Mutating a nanobody against an Acinetobacter HTH lysR-type domain-containing protein

The target is an HTH lysR-type domain-containing protein from an unclassified Acinetobacter.

Target sequence: MDRNLQFLAPLNGINEKRLRYFYTVMMFGSMRKAADILNIEQSAMSRQIQLFESELKINLFKRKGRHIIPTEAAYLVLEYFKENKNRENELFDSLT

Starting nanobody, numbered sequentially rather than by an antibody scheme: EVQLVESGGGLVQAGGSLRLSCVASGIKSPLNAVAWYRQPPGNERDWVATILGDSTYYADSVKGRFTVSRDNAKNTLYLQMNSLEPEDTATYYCWDFNYVIWGQGTLVTVSS

This is the structural model for those sequences.
């Protein structure tokens, strides 16, 4: 058991794979369409979104039958990542 | 700075048509990952249609009635809306997934 590792804060704040899954669902408004684009099962997509919501401790989507609707929190997550993407781009510009 | 500006909204009778435009300014690359969303009065924004590369995708509620297209020379995204229903009443927004931005929206009202 790696006791020392359990005391370390996570080095990554946001799971990048789950962020990509979330972004794809936002892009198509649909778990099914997002799963098709990423070539995974719809149930795997749904599970990854649920894990992302649990990780962030917020609801990103509301479900109405087979239809999903982004919450205001989902749009706040996108706005936050816009700022981080801009800072990342500034870093790369500085390195070149 | 990158900006998206929607236009073409208005009042239309049920069964009518409208064409919405979304003009992008300040962009350095073509509009390759863009979408239309809509926000009905008193409700959340909901997905309508997406262009990703050369592919188009539609919400089930608008498939067959709405057509999304793009003019790269004008940096403009279009939404052709036919056979409009009162349930299509909403503020329509365009979205760019690479720049992570919305426009200000354009109101469409469909009367019965």
């Amino acid at each position: 058991m790696d006791r020392n590792l359990q005391f370390l804060a996570p080095l990554n704040g946001i799971n990048e794979k789950r962020l990509r899954y979330f972004y794809t669902v936002m892009m198509f408004g649909s778990m099914r369409k997002a799963a098709d684009i990423l070539n995974i099962e719809q149930s795997a997509m749904s599970r990854q979104i649920q894990l992302f919501e649990s990780e962030l401790k917020i609801n990103l989507f509301k479900r109405k039958g087979r239809h999903i609707i982004p919450t205001e929190a989902a749009y706040l997550v996108l706005e936050y990542f816009k700022e981080n993407k801009n800072r990342e781009n500034e870093l790369f510009d500085s390195l070149t | 700075e990158v900006q998206l500006v929607e236009s073409g909204g208005g009042l239309v009778q049920a069964g009518g048509s409208l064409r919405l435009s979304c003009v992008a300014s300040g962009i350095k690359s073509p509009l390759n990952a863009v979408a239309w969303y809509r926000q009905p009065p008193g409700n959340e924004r909901d997905w309508v249609a997406t262009i990703l590369g050369d592919s188009t995708y539609y919400a089930d509620s608008v498939k067959g009635r709405f057509t999304v297209s793009r003019d790269n020379a004008k940096n403009t995204l279009y939404l052709q809306m036919n056979s409009l229903e009162p349930e299509d009443t909403a503020t329509y927004y365009c979205w760019d997934f690479n720049y992570v931005i919305w426009g200000q929206g354009t109101l469409v009202t469909v009367s019965s």

All structures and effects described here come from computational prediction of the interface, not from measurement.

Trial 1 changes Y to T at position 57, in the binder's CDR2, where the tyrosine lies against target F28 and I37. The variant is predicted to bind worse than the starting design. It has no reliable pose, but threonine may be too short to cover this hydrophobic patch.

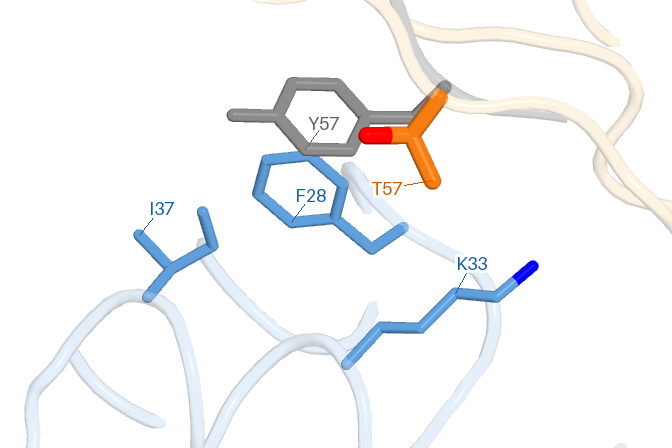
Y to T at position 57, with the old side chain in gray, the new one in orange and target F28, K33 and I37 in blue. The close-ups each come from a single predicted structure, whose polar contacts are dashed; only those that persist from model to model count as bonds in the text.

Trial 2 combines Y to S at position 57 with Y to N at position 58, whose backbone hydrogen-bonds to target K33. Predicted affinity decreases, so the starting design remains the current lead. N58 keeps the backbone bond, while S57 touches target F28 and hydrogen-bonds to K33 but misses I37. The added polar contact apparently cannot make up for the lost aromatic surface.

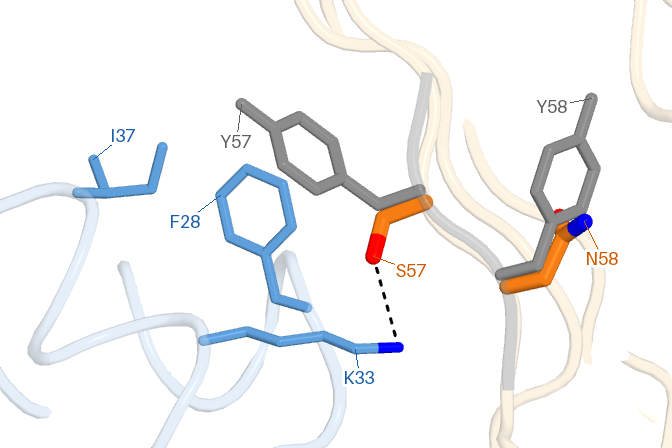
Y to S at position 57 and Y to N at position 58, beside target F28, K33 and I37.

Trial 3 changes F to A at position 97 in CDR3. The phenylalanine rests on target Y23, M26 and M27, and its backbone hydrogen-bonds to Y23. The predicted effect is positive, and this variant becomes the current lead. A97 loses only the M26 contact. Nearby, binder T50 and W95 gain contact with target M27 and binder V100 with target Y23, while L52 leaves target M27 and W95 leaves target L78. Removing the ring may let its neighbors settle closer to this helix.

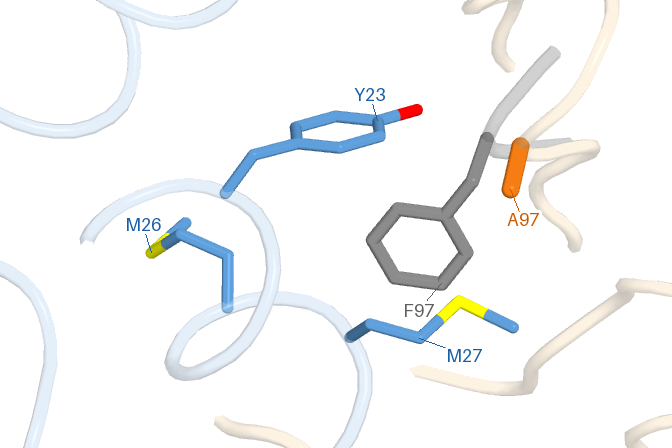
F to A at position 97, with target Y23, M26 and M27.

Trial 4 changes V to W at position 100 and I to K at position 101, both in CDR3. The valine sits against target Y23, F81 and K82, and the isoleucine grazes K82. The variant is expected to be a much weaker binder and cannot be placed with confidence. Tryptophan may crowd the site, or the new lysine may repel target K82.

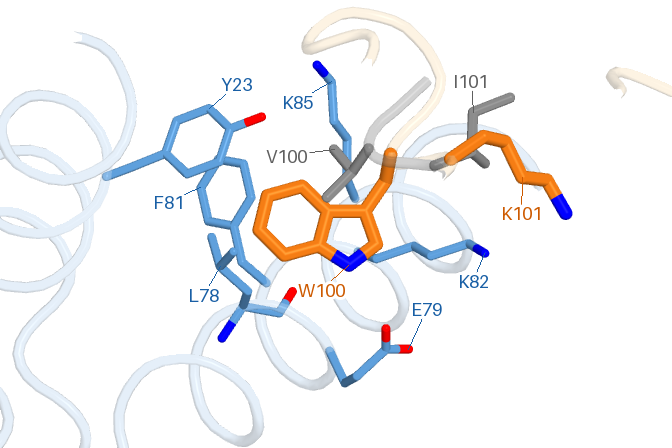
V to W at position 100 and I to K at position 101, overlaid on the earlier pose near target Y23, F81 and K82.

Trial 5 pairs V to Y at position 100 with W to M at position 95, a CDR3 residue contacting target Y23 and M27. Predicted affinity decreases sharply. M95 retains only M27, while Y100 adds target L19 to the valine's contacts. Despite gains that include a salt bridge from binder K28 to target D93, the binder's backbone loses hydrogen bonds to target Y23, Y75 and K85, suggesting a shift to a poorer fit.

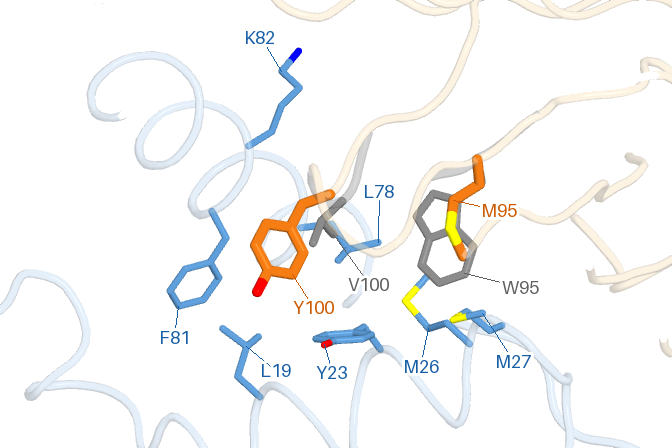
W to M at position 95 and V to Y at position 100 near target L19, Y23, M27 and F81, with the old binder overlaid on the new pose.

Trial 6 changes T to L at position 50 in CDR2. The threonine touches target M27 and F28 and hydrogen-bonds to the M27 backbone. The predicted effect is strongly negative, and no dependable pose emerges. Leucine lacks the hydroxyl and may also be too large for this space.

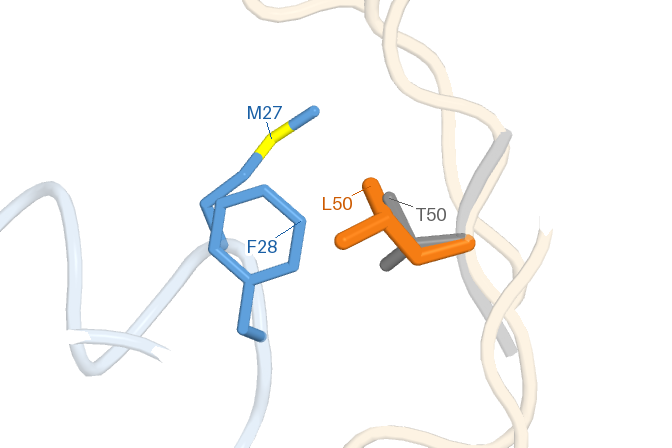
T to L at position 50, overlaid on the earlier pose beside target M27 and F28.

Trial 7 changes V to F at position 100, facing target Y23, F81 and K82. This variant is predicted to bind worse. The ring keeps those partners, and contacts appear elsewhere with target M27 and D93, but binder R45 and A97 lose their backbone hydrogen bonds to target Y75 and Y23. The extra bulk may nudge the binder out of place.

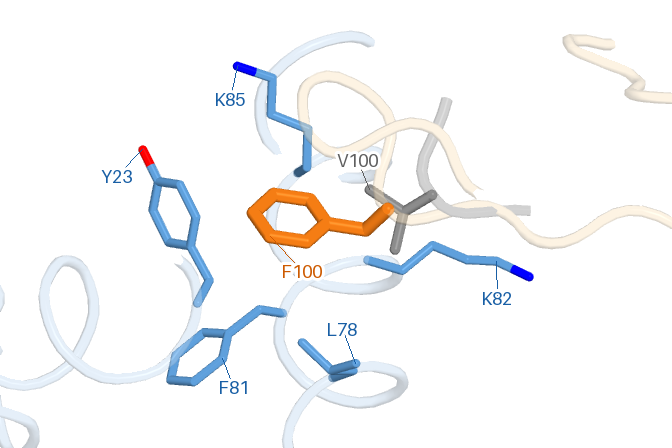
V to F at position 100, with target Y23, F81 and K82.

Trial 8 changes D to Y at position 96, a CDR3 residue that only brushes target Y23. Predicted affinity decreases greatly. Y96 makes no consistent target contact, and binder W95 gains one with target M26, so the contacts do not explain the loss. Aspartate might help shape the loop.

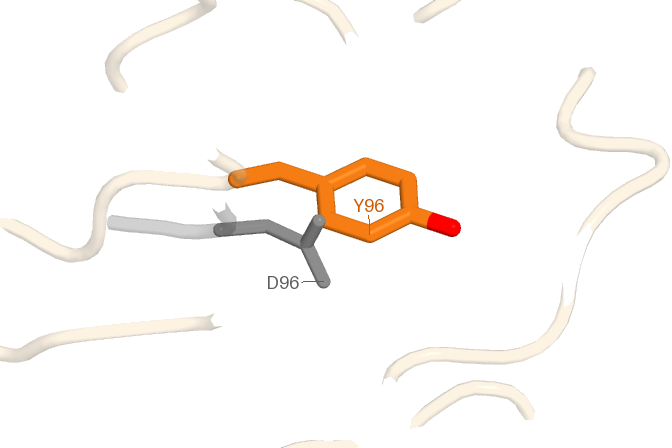
D to Y at position 96, with no target residue close enough to draw.

Trial 9 changes Y to R at position 57 and Y to Q at position 99. In the current lead, Y57 leans on target F28, while Y99 in CDR3 scarcely reaches target K82. The pair is predicted to bind much worse, with no trustworthy pose. Arginine may be unwelcome near target K33, though either mutation could be responsible.

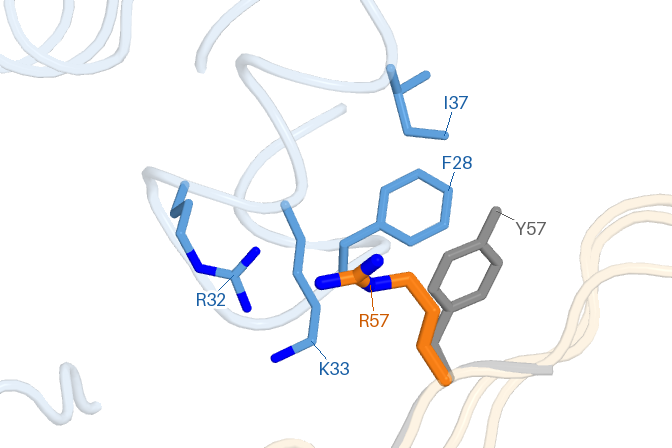
Y to R at position 57, overlaid on the earlier pose near target F28, R32, K33 and I37.

Trial 10 changes W to A at position 95, where the indole meets target Y23 and M27. A far weaker binder is expected. The complex is too uncertain to read, but alanine probably leaves a gap between hydrophobic surfaces that tryptophan fills.

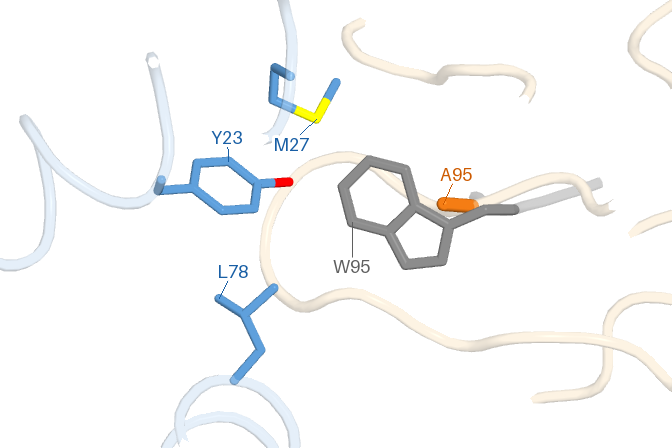
W to A at position 95, with target Y23, M27 and L78.

Trial 11 combines V to T at position 34, a CDR1 residue in marginal contact with target M27, and Y to D at position 57, over target F28. The predicted effect is strongly negative. D57 still touches F28 and forms a salt bridge with target K33, and other contacts appear, but binder A97 loses its hold on target Y23. A charge pair may be a poor substitute for the ring, although T34 could also contribute.

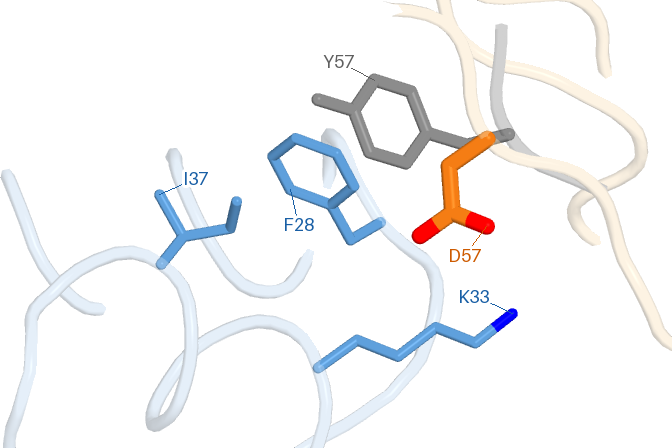
Y to D at position 57, with target F28, K33 and I37.

Trial 12 changes Y to L at position 99, at the fringe of target K82, and V to E at position 100, against target Y23, F81 and K82. Predicted affinity decreases steeply, and the binder finds no clear placement. Even with a lysine nearby, glutamate may be costly to bury among aromatic rings; the leucine's share is unknown.

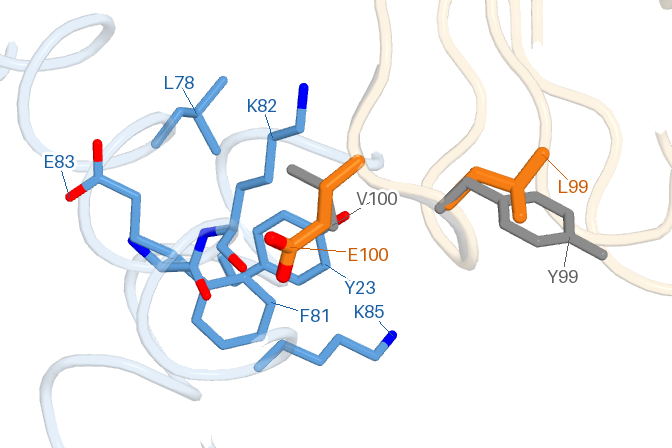
Y to L at position 99 and V to E at position 100, overlaid on the earlier pose near target Y23, F81 and K82.

Trial 13 changes I to E at position 101, where isoleucine makes only glancing contact with target K82. The variant is predicted to bind better and becomes the current lead, carrying A97 and E101. The glutamate forms a salt bridge with K82, and binder W95 regains target L78. This peripheral position probably lets a charge reach the lysine without disturbing the hydrophobic packing.

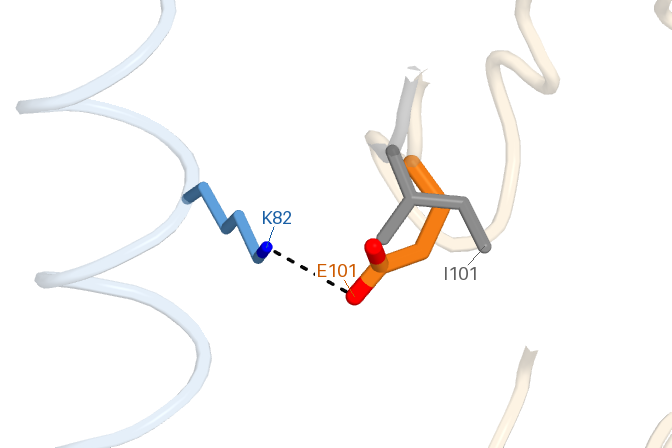
I to E at position 101, with target K82.

Trial 14 combines T to L at position 50, beside target M27 and F28, with V to D at position 100, beside target Y23, F81 and K82. It is expected to give a much weaker binder, and its pose is unresolved. L50 is already unfavorable alone, so any further cost from the aspartate cannot be separated.

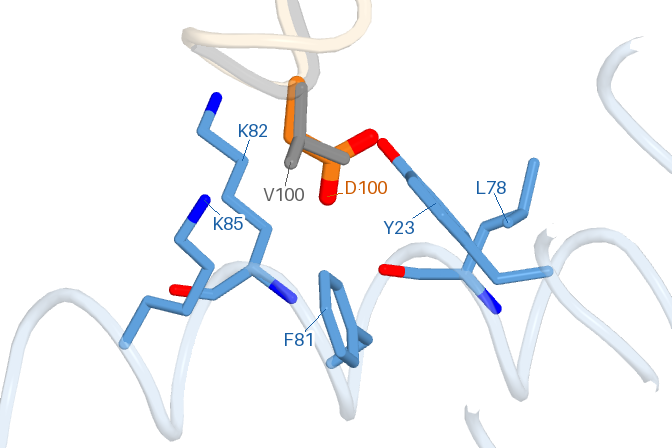
V to D at position 100, overlaid on the earlier pose near target Y23, F81 and K82.

Trial 15 changes V to G at position 34 and Y to R at position 57. The valine skims target M27, and the tyrosine now covers target F28, K33 and I37. The predicted effect is large and negative, with no reliable arrangement of the complex. Glycine may loosen the nanobody's fold, and arginine may suit the tyrosine's patch poorly.

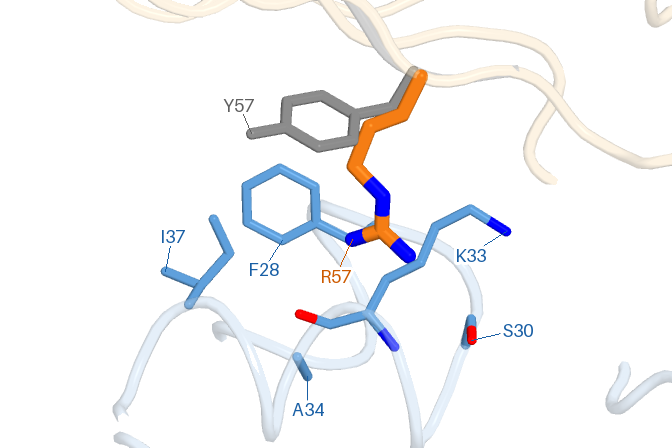
Y to R at position 57, overlaid on the earlier pose near target F28, K33 and I37.

Trial 16 changes V to F at position 100, now alongside E101, with the valine still contacting target Y23, F81 and K82. Predicted affinity decreases. Phenylalanine touches the same residues, so the contacts offer no explanation.

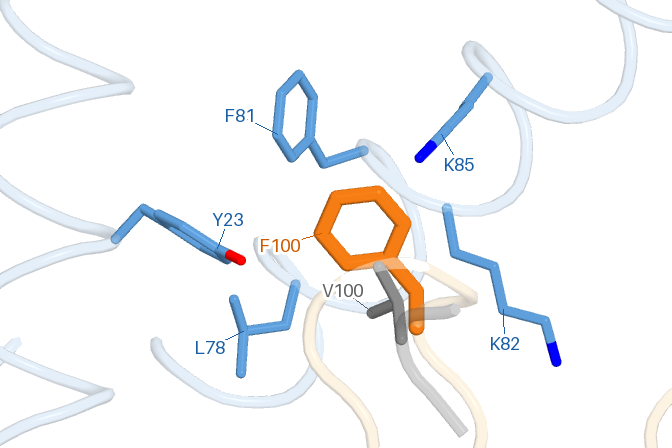
V to F at position 100, among target Y23, L78, F81, K82 and K85.

Trial 17 changes T to A at position 50 and L to Q at position 52. Both CDR2 residues touch target F28, and the threonine also contacts target M27 and hydrogen-bonds to its backbone. Predicted affinity increases, and both mutations join the current lead. A50 gives up the hydrogen bond and hardly reaches M27, Q52 stays on F28, and binder A33 and Y37 gain packing against target M27 and M26, respectively. A smaller residue at 50 may allow a closer approach, consistent with the leucine result, but neither mutation is tested alone.

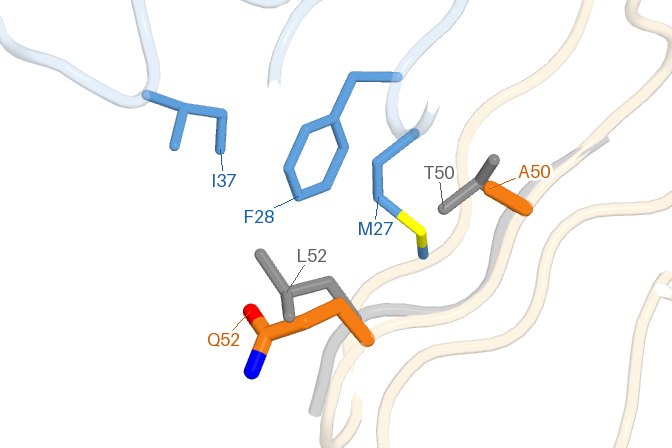
T to A at position 50 and L to Q at position 52, with target M27, F28 and I37.

Trial 18 changes Q to S at position 52 and Y to R at position 57. Both old residues rest on target F28, and the tyrosine also meets target K33. The variant is predicted to bind far worse. Its pose is uncertain, but the pair may strip away much of the packing around F28.

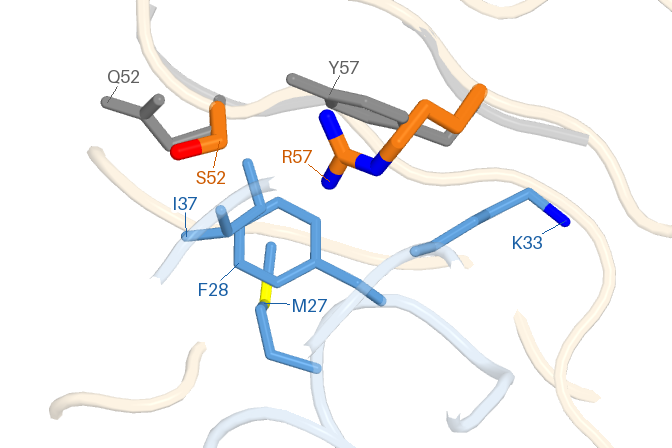
Q to S at position 52 and Y to R at position 57, overlaid on the earlier pose near target M27, F28, K33 and I37.

Trial 19 changes V to F at position 100, where the valine now touches only target F81 and K82. Predicted affinity is essentially unchanged, and the current lead keeps valine. The ring additionally reaches target Y23, L78 and K85, but binder W95 and A97 lose their contacts with Y23, including the backbone hydrogen bond. Gains and losses appear to cancel.

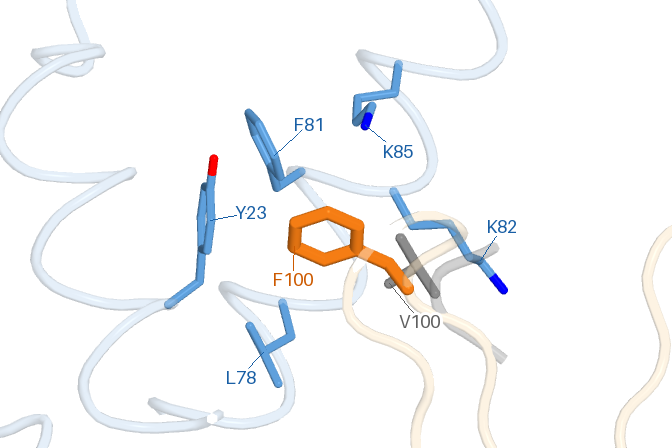
V to F at position 100, with target Y23, L78, F81, K82 and K85.

The best design overall comes from trial 17. It carries A50, Q52, A97 and E101, has a confidently modelled interface, and is predicted to bind far better than the starting nanobody.

Final sequence: EVQLVESGGGLVQAGGSLRLSCVASGIKSPLNAVAWYRQPPGNERDWVAAIQGDSTYYADSVKGRFTVSRDNAKNTLYLQMNSLEPEDTATYYCWDANYVEWGQGTLVTVSS

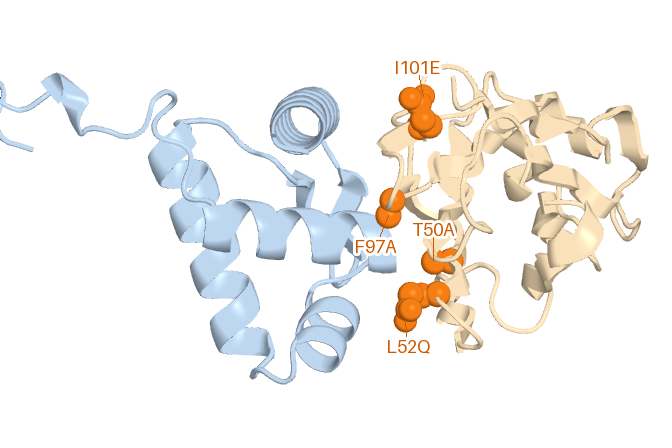
The final complex, with the target in pale blue, the binder in pale orange and the side chains that differ from the start as orange spheres.

Against this target, the predictions favor hydrophobic side chains of the right size on its helices: binder W95 on target Y23, M27 and L78, binder Y57 on target F28 and K33, and a compact V100 on target F81 and K82. They also favor a small residue at 97 that keeps its backbone bond to target Y23, alanine at 50 together with glutamine at 52, and an acidic residue at 101 to pair with target K82.

The unmutated framework carries much of the remaining modelled interface. Binder Y37 and W47 hydrogen-bond to the target backbone at M26 and M27, binder E44 and D46 engage target K62 and H67, and binder R45 and W102 lie against target Y75.

The predictions argue against replacing binder Y57 or W95, and against leucine at 50 or tyrosine at 96. At 100, phenylalanine is neutral at best, and other large or acidic residues appear only in unfavorable pairs. Above all, they discourage adding contacts at the expense of the binder's backbone hydrogen bonds to target Y23 and Y75.